Biochemist: The target is dTDP-fucosamine acetyltransferase: MSATHDQTSIRTATPDDVSAMLTFDAYASTDARRGQFLGESVDQQQCQVAVQSGVVIGYVVLTYSFFDYGFINLVVVAPGYQRQGIARRLLLAAEARCTTQKLFISTNQSNLPSRRLILKAGFEPSGVIENLDEQDPELVYFKRIR

The starting binder is: MKDPKKMSVEELLEVWREAIEKYGNLPEAASSLKILLRKGREAKTPGDALYFFGQAIGTVEIAEEEAAAQ

Co-folded model of the target and the binder:
Amino acid sequence: MSATHDQTSIRTATPDDVSAMLTFDAYASTDARRGQFLGESVDQQQCQVAVQSGVVIGYVVLTYSFFDYGFINLVVVAPGYQRQGIARRLLLAAEARCTTQKLFISTNQSNLPSRRLILKAGFEPSGVIENLDEQDPELVYFKRIR
Amino acid sequence: MKDPKKMSVEELLEVWREAIEKYGNLPEAASSLKILLRKGREAKTPGDALYFFGQAIGTVEIAEEEAAAQ
């Protein structure tokens, strides 16, 4: 097959995936708290990874920390693999795993790429939290899934 | 473009100001870039400024896509 087109798959992360996740998450490489959070999330089966050709190229973390509803904490896609719909697929995979009828996600007002992604994934605005960052409010989004 | 890790905070702020001028007619992009410029000016370290530069790059990419989809 001289023109093989490998498909990206999404699966539950395992502890062996954490080092790869840290490699392409520039923020995680400079903040040990992010790495510890990722390790704990993987151990609790709260993390899914996107894999292409055997390489982990993205991840999503789903917790139940927002008034006991599903909350997507992180969605990260490796440089070089962005703009291929992978982040949207990760959001949808988290939605499929979510056990509550309502799912939330948030991002800063200044994060236009994330705002566009979230809207394209079918979320709708659901409030604003001021004062987490100075004069850059956290925009909360919501999707009813069951 | 210079390596952002070798730029001063003032040089990075100038790159962002130029982006606002180019995309100022796209309201959501302009709003995002203005916030990022302010946060960059208030940043205490080059690392914080680089973080906001990364967000500004993403904002420019979205603005370019939206302009092309006219």

Structural biologist: The structures and binding effects discussed here, however plausible, are computed rather than measured.

Biochemist: What happens in the first step, with K39Y and T59I in the binder?

Structural biologist: Lys39, on helix 2, forms salt bridges with the target's Asp133 and Asp136, while Thr59, on helix 3, rests against target Leu112. The pair is predicted to diminish binding. No reliable bound arrangement emerges. Losing a positive charge beside an acidic loop is a plausible cause, though either replacement could contribute.

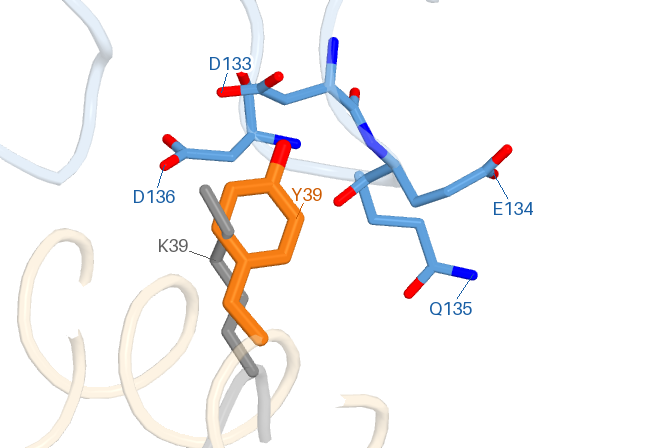
K39Y is overlaid on the earlier pose near target Asp133 and Asp136, with the old side chain gray, the new one orange and target residues blue. These views use one predicted model apiece and draw its polar contacts as dashes; the discussion ignores those that don't recur across predictions.

Biochemist: What about R41K with Q55W?

Structural biologist: Arg41, on helix 2, has no consistent partner, and Gln55, on helix 3, only grazes the target's Ser110 and Asn111. This variant is expected to be a weaker binder than the start. Its placement is uncertain, so crowding by tryptophan is only a guess.

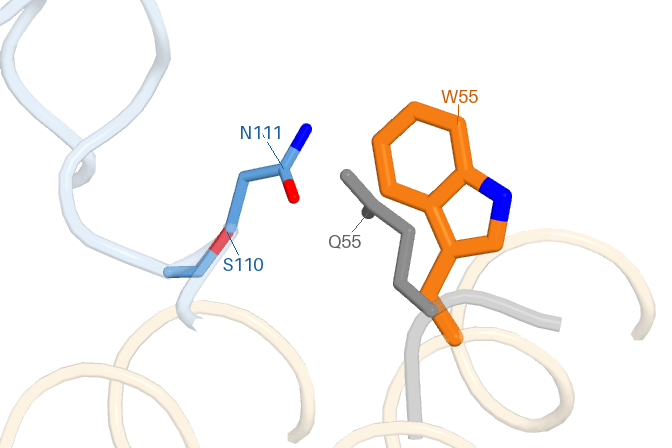
Q55W is overlaid on the earlier pose beside target Ser110 and Asn111.

Biochemist: And S32V alone?

Structural biologist: Ser32, on helix 2, sits against target Ser110 and hydrogen-bonds to its backbone. Valine is predicted to diminish binding. The complex is not confidently modelled, but valine lacks the hydroxyl for that bond, and its branched side chain may fit poorly.

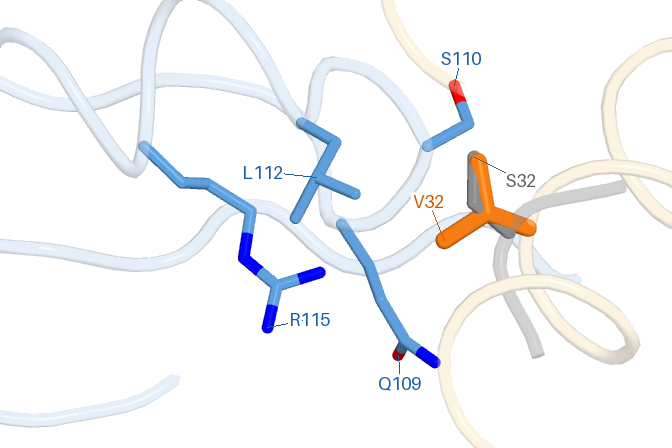
S32V is shown with target Gln109, Ser110, Leu112 and Arg115.

Biochemist: How does E28W fare?

Structural biologist: Glu28, on helix 2, makes salt bridges with the target's Arg115 and Arg116. With tryptophan there, a weaker binder is expected. Its contacts cannot be assigned reliably, but a neutral ring presumably cannot replace a carboxylate facing these positive charges.

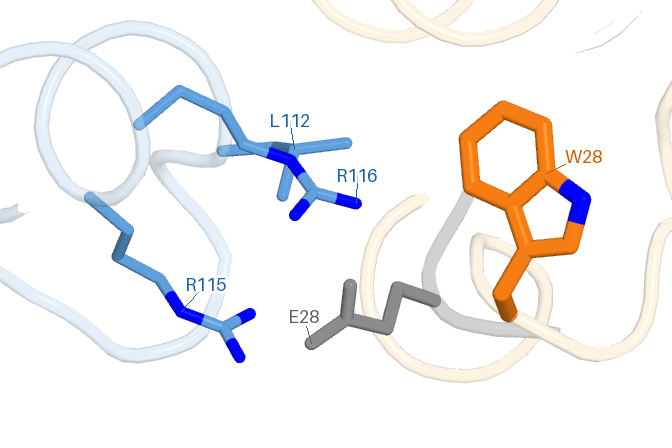
E28W is shown with target Leu112, Arg115 and Arg116.

Biochemist: What do I35A and I62V do together?

Structural biologist: Ile35, on helix 2, lies against target Ser110 and Asp136, and Ile62, on helix 3, against target Leu112 and Pro113. Shortening both is predicted to diminish binding. There is no dependable pose to inspect. Alanine removes more packing surface than valine does and may cost more, but this step cannot separate them.

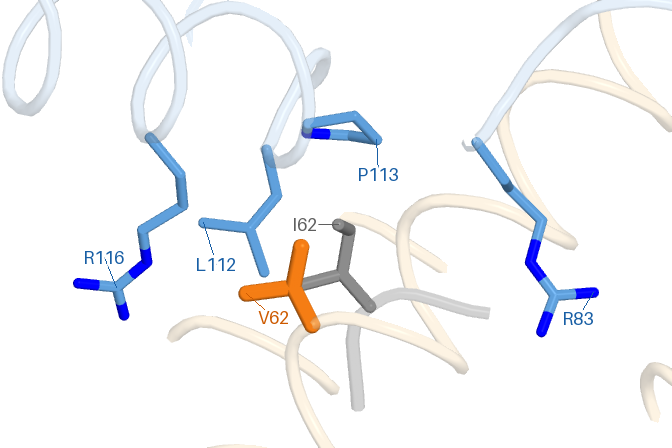
I62V is shown with target Arg83, Leu112, Pro113 and Arg116.

Biochemist: Suppose T59I comes with E65A?

Structural biologist: Thr59 touches target Leu112, and Glu65, also on helix 3, pairs with target Arg83. The result is expected to be a weaker binder, with no settled position on the target. Losing the salt bridge could explain it, although T59I appears in both this step and the first and may carry its own cost.

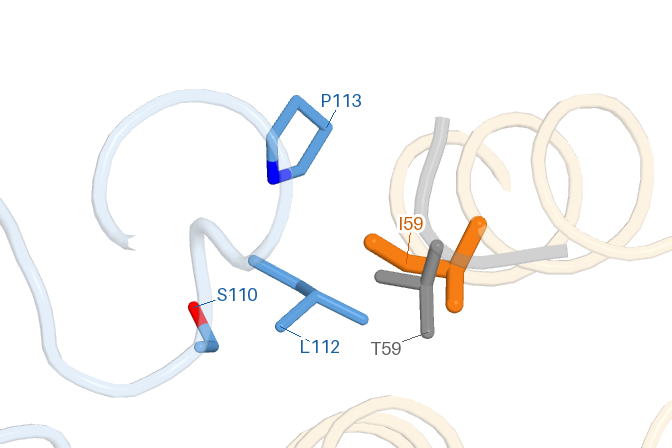
T59I is shown with target Ser110, Leu112 and Pro113.

Biochemist: What about D48M with I62V?

Structural biologist: Asp48, on helix 3, makes no lasting contact, while Ile62 meets target Leu112 and Pro113. These replacements are predicted to boost binding, and both enter the running best. Val62 keeps the same partners, and Met48 reaches target Tyr27. The binder's Thr45, Tyr51 and Glu66 also gain packing against target Thr30, Ala26 and Arg116, respectively. Exchanging a charge for a flexible nonpolar chain may help the binder settle against the target helix bearing Tyr27, though neither replacement is tested alone.

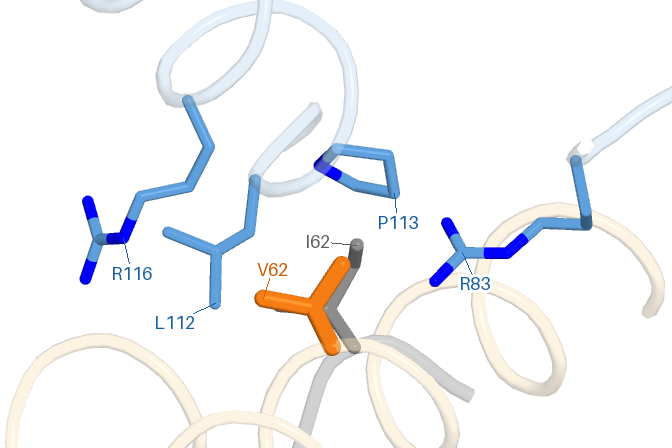
I62V is shown among target Arg83, Leu112, Pro113 and Arg116.

Biochemist: On that background, what do E28S and Y51Q do?

Structural biologist: Glu28 pairs with target Arg115 and Arg116, and Tyr51, on helix 3, lies against target Ala26 and Tyr27. Compared with the running best, this is expected to be a weaker binder. Its bound geometry is unclear, but giving up the charge, the aromatic surface or both is the likely cost.

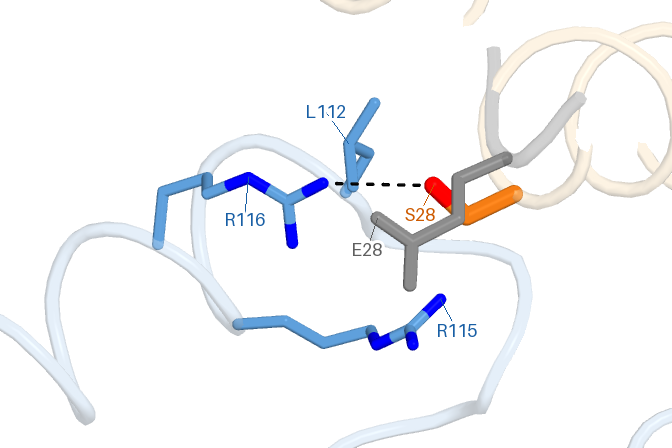
E28S is shown with target Leu112, Arg115 and Arg116.

Biochemist: And S31L with G40V?

Structural biologist: Both sit on helix 2, where Ser31 just brushes target Gln109 and Gly40 has no regular partner. The combination is predicted to boost binding and becomes the running best. Leu31 now packs against Gln109, while Val40 still lacks a steady contact. Leucine's longer reach may help, and replacing glycine may stiffen the helix, but their shares are unknown.

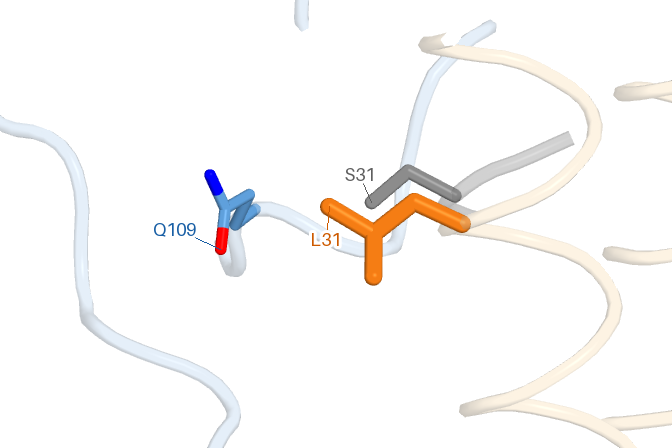
S31L is shown beside target Gln109.

Biochemist: What does Y51V do by itself?

Structural biologist: Tyr51 rests on the target's Ala26 and Tyr27. Valine is predicted to diminish binding sharply. No trustworthy pose remains, but this lone replacement suggests that a short, branched side chain cannot cover the helix surface as tyrosine's ring does.

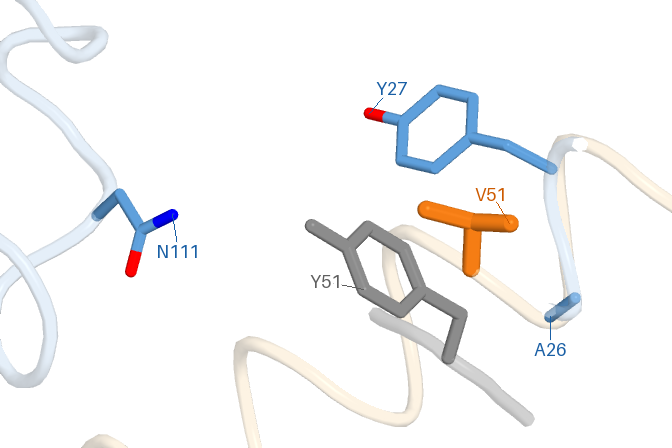
Y51V is shown with target Ala26, Tyr27 and Asn111.

Biochemist: How about D3Y with E66Q?

Structural biologist: Asp3, in a binder loop, touches target Pro79, and Glu66, on helix 3, forms a salt bridge with target Arg116. A weaker binder is expected. Neither new residue holds a steady contact. Arg116 also loses its bridge to binder Glu28 and instead meets binder Val62 and Glu65. That rearrangement apparently fails to compensate, though the loop replacement may matter too.

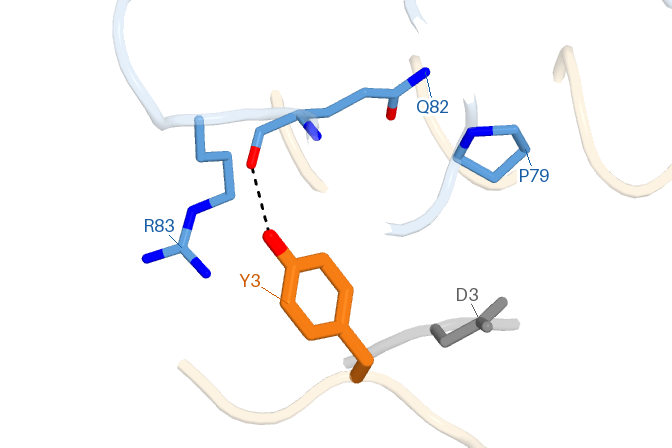
D3Y is shown near target Pro79, Gln82 and Arg83, with the old binder overlaid on the new pose.

Biochemist: What happens with W16I?

Structural biologist: Trp16, on helix 1, has no stable contact with the target. The variant is expected to be a much stronger binder and becomes the running best. Ile16 has no such contact either. Binder Thr45 actually loses its packing against target Thr30, and binder Met48 leaves target Ala26 and Tyr27. The contacts do not explain the gain; a better fit within the binder's own fold is one possibility.

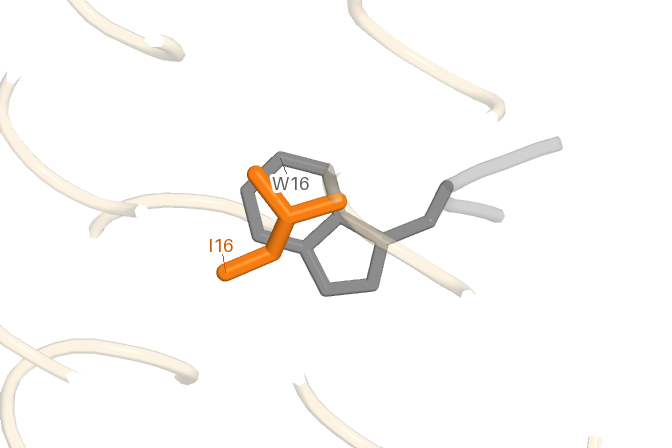
W16I is shown with no target residue near enough to draw.

Biochemist: And S32H together with M48V?

Structural biologist: Ser32 hydrogen-bonds to the backbone of target Ser110, and Met48 now rests on target Thr30. This step is predicted to diminish binding greatly. His32 still touches Ser110 but lacks the bond, and Val48 meets target Tyr27. Binder Thr45 and Gln55 gain packing, but binder Leu31 and Thr59 lose theirs, and Glu28 parts from target Arg116. A bulkier residue at binder position 32 may shift the interface, although M48V could share the blame.

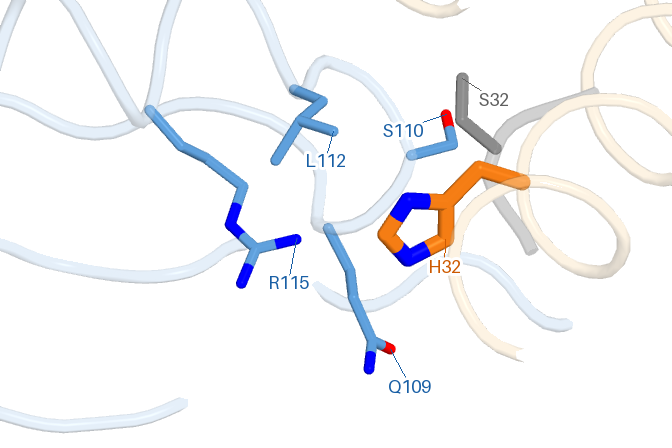
S32H is shown with target Gln109, Ser110, Leu112 and Arg115.

Biochemist: What comes of E28Y and E65W?

Structural biologist: Glu28 bridges to target Arg115 and Arg116, and Glu65 to target Arg83. With both replaced, the design is expected to be a far weaker binder. Tyr28 only skims its arginines, and Trp65 finds no steady partner. Binder Met48 shifts from target Thr30 to Ala26 and Tyr27, while binder Gln55 gains packing and Leu31 loses it. The aromatic rings probably cannot make up for the missing charge pairs.

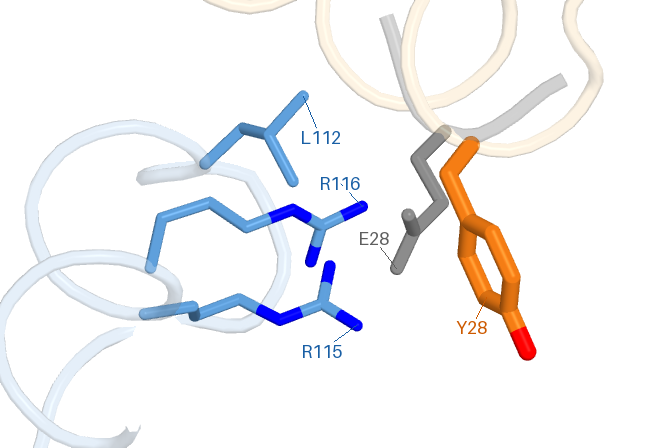
E28Y is shown with target Leu112, Arg115 and Arg116.

Biochemist: What about S32Y alone?

Structural biologist: Ser32 nestles against target Ser110, bonded to its backbone. Tyrosine is predicted to diminish binding substantially. It touches the target's Gln109, Ser110 and Leu112 and hydrogen-bonds to Arg115, yet the backbone bond is gone. Binder Glu28 loses target Arg116, binder Leu31 loses target Gln109, and binder Met48 and Gln55 shift as in the previous step. Taken with valine and histidine, this suggests that the site suits a small hydrogen-bonding side chain, even when a larger one touches more of the target.

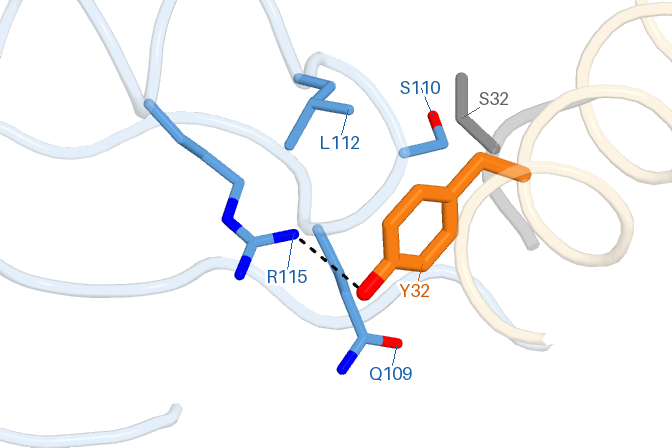
S32Y is shown with target Gln109, Ser110, Leu112 and Arg115.

Biochemist: How do K39H and M48Y fare?

Structural biologist: Lys39 pairs with target Asp133 and Asp136, and Met48 contacts target Thr30. This variant is expected to be a weaker binder than the running best. His39 hydrogen-bonds to Asp136 without the salt bridges, and Tyr48 stays on Thr30. Binder Ile35 gains packing against target Gln109, and binder Arg38 a bond to the backbone of target Gln135. Mostly neutral histidine probably suits the acidic loop less well than lysine, though its effect is not isolated.

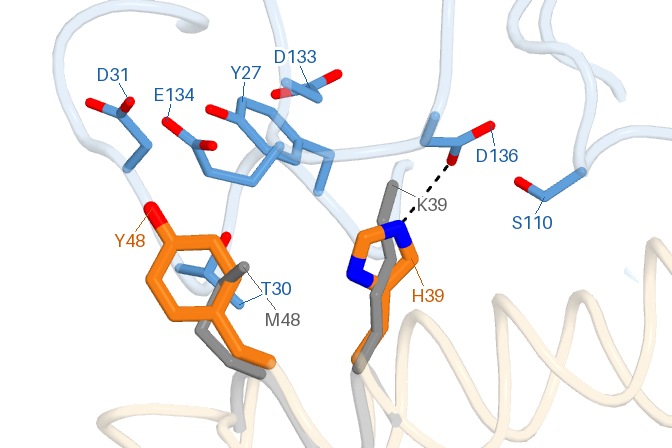
K39H and M48Y are shown with target residues including Tyr27, Thr30, Asp133 and Asp136.

Biochemist: Which design ranks best overall?

Structural biologist: The one carrying W16I, S31L, G40V, D48M and I62V. It is expected to be a much stronger binder than the start, and its interface is modelled with confidence.

Its sequence is: MKDPKKMSVEELLEVIREAIEKYGNLPEAALSLKILLRKVREAKTPGMALYFFGQAIGTVEVAEEEAAAQ

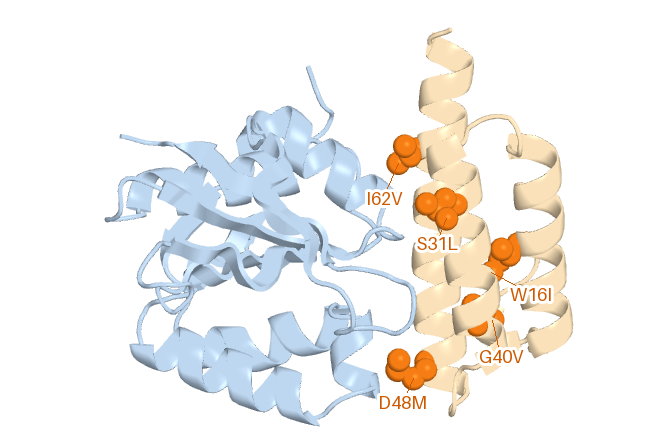
The whole final complex is shown with the target pale blue, the binder pale orange and side chains that differ from the start as orange spheres.

Biochemist: So what does this target want from a binder?

Structural biologist: The predictions favor complementary charges around a closely fitted center. The binder's Glu28, Glu65 and Glu66 face the target's Arg83, Arg115 and Arg116, while binder Lys39 meets target Asp133 and Asp136. Of these, only Glu28 is tested alone. At the center, binder position 32 favors a small serine bonded to the backbone of target Ser110. Nearby, the binder's aliphatic Leu31, Ile35 and Leu36 cover that target loop, and its Arg38 bonds to the backbone of target Glu134.

On helix 3, the predictions favor aromatic Tyr51 against target Ala26 and Tyr27. The best design also places nonpolar Met48 on target Thr30, and compact Thr59 and Val62 on target Leu112, though the evidence there comes from paired replacements. Away from the interface, isoleucine is strongly favored over tryptophan at binder position 16. The changes to avoid, by these predictions, are neutralizing the salt bridges, enlarging Ser32 and removing the ring of Tyr51.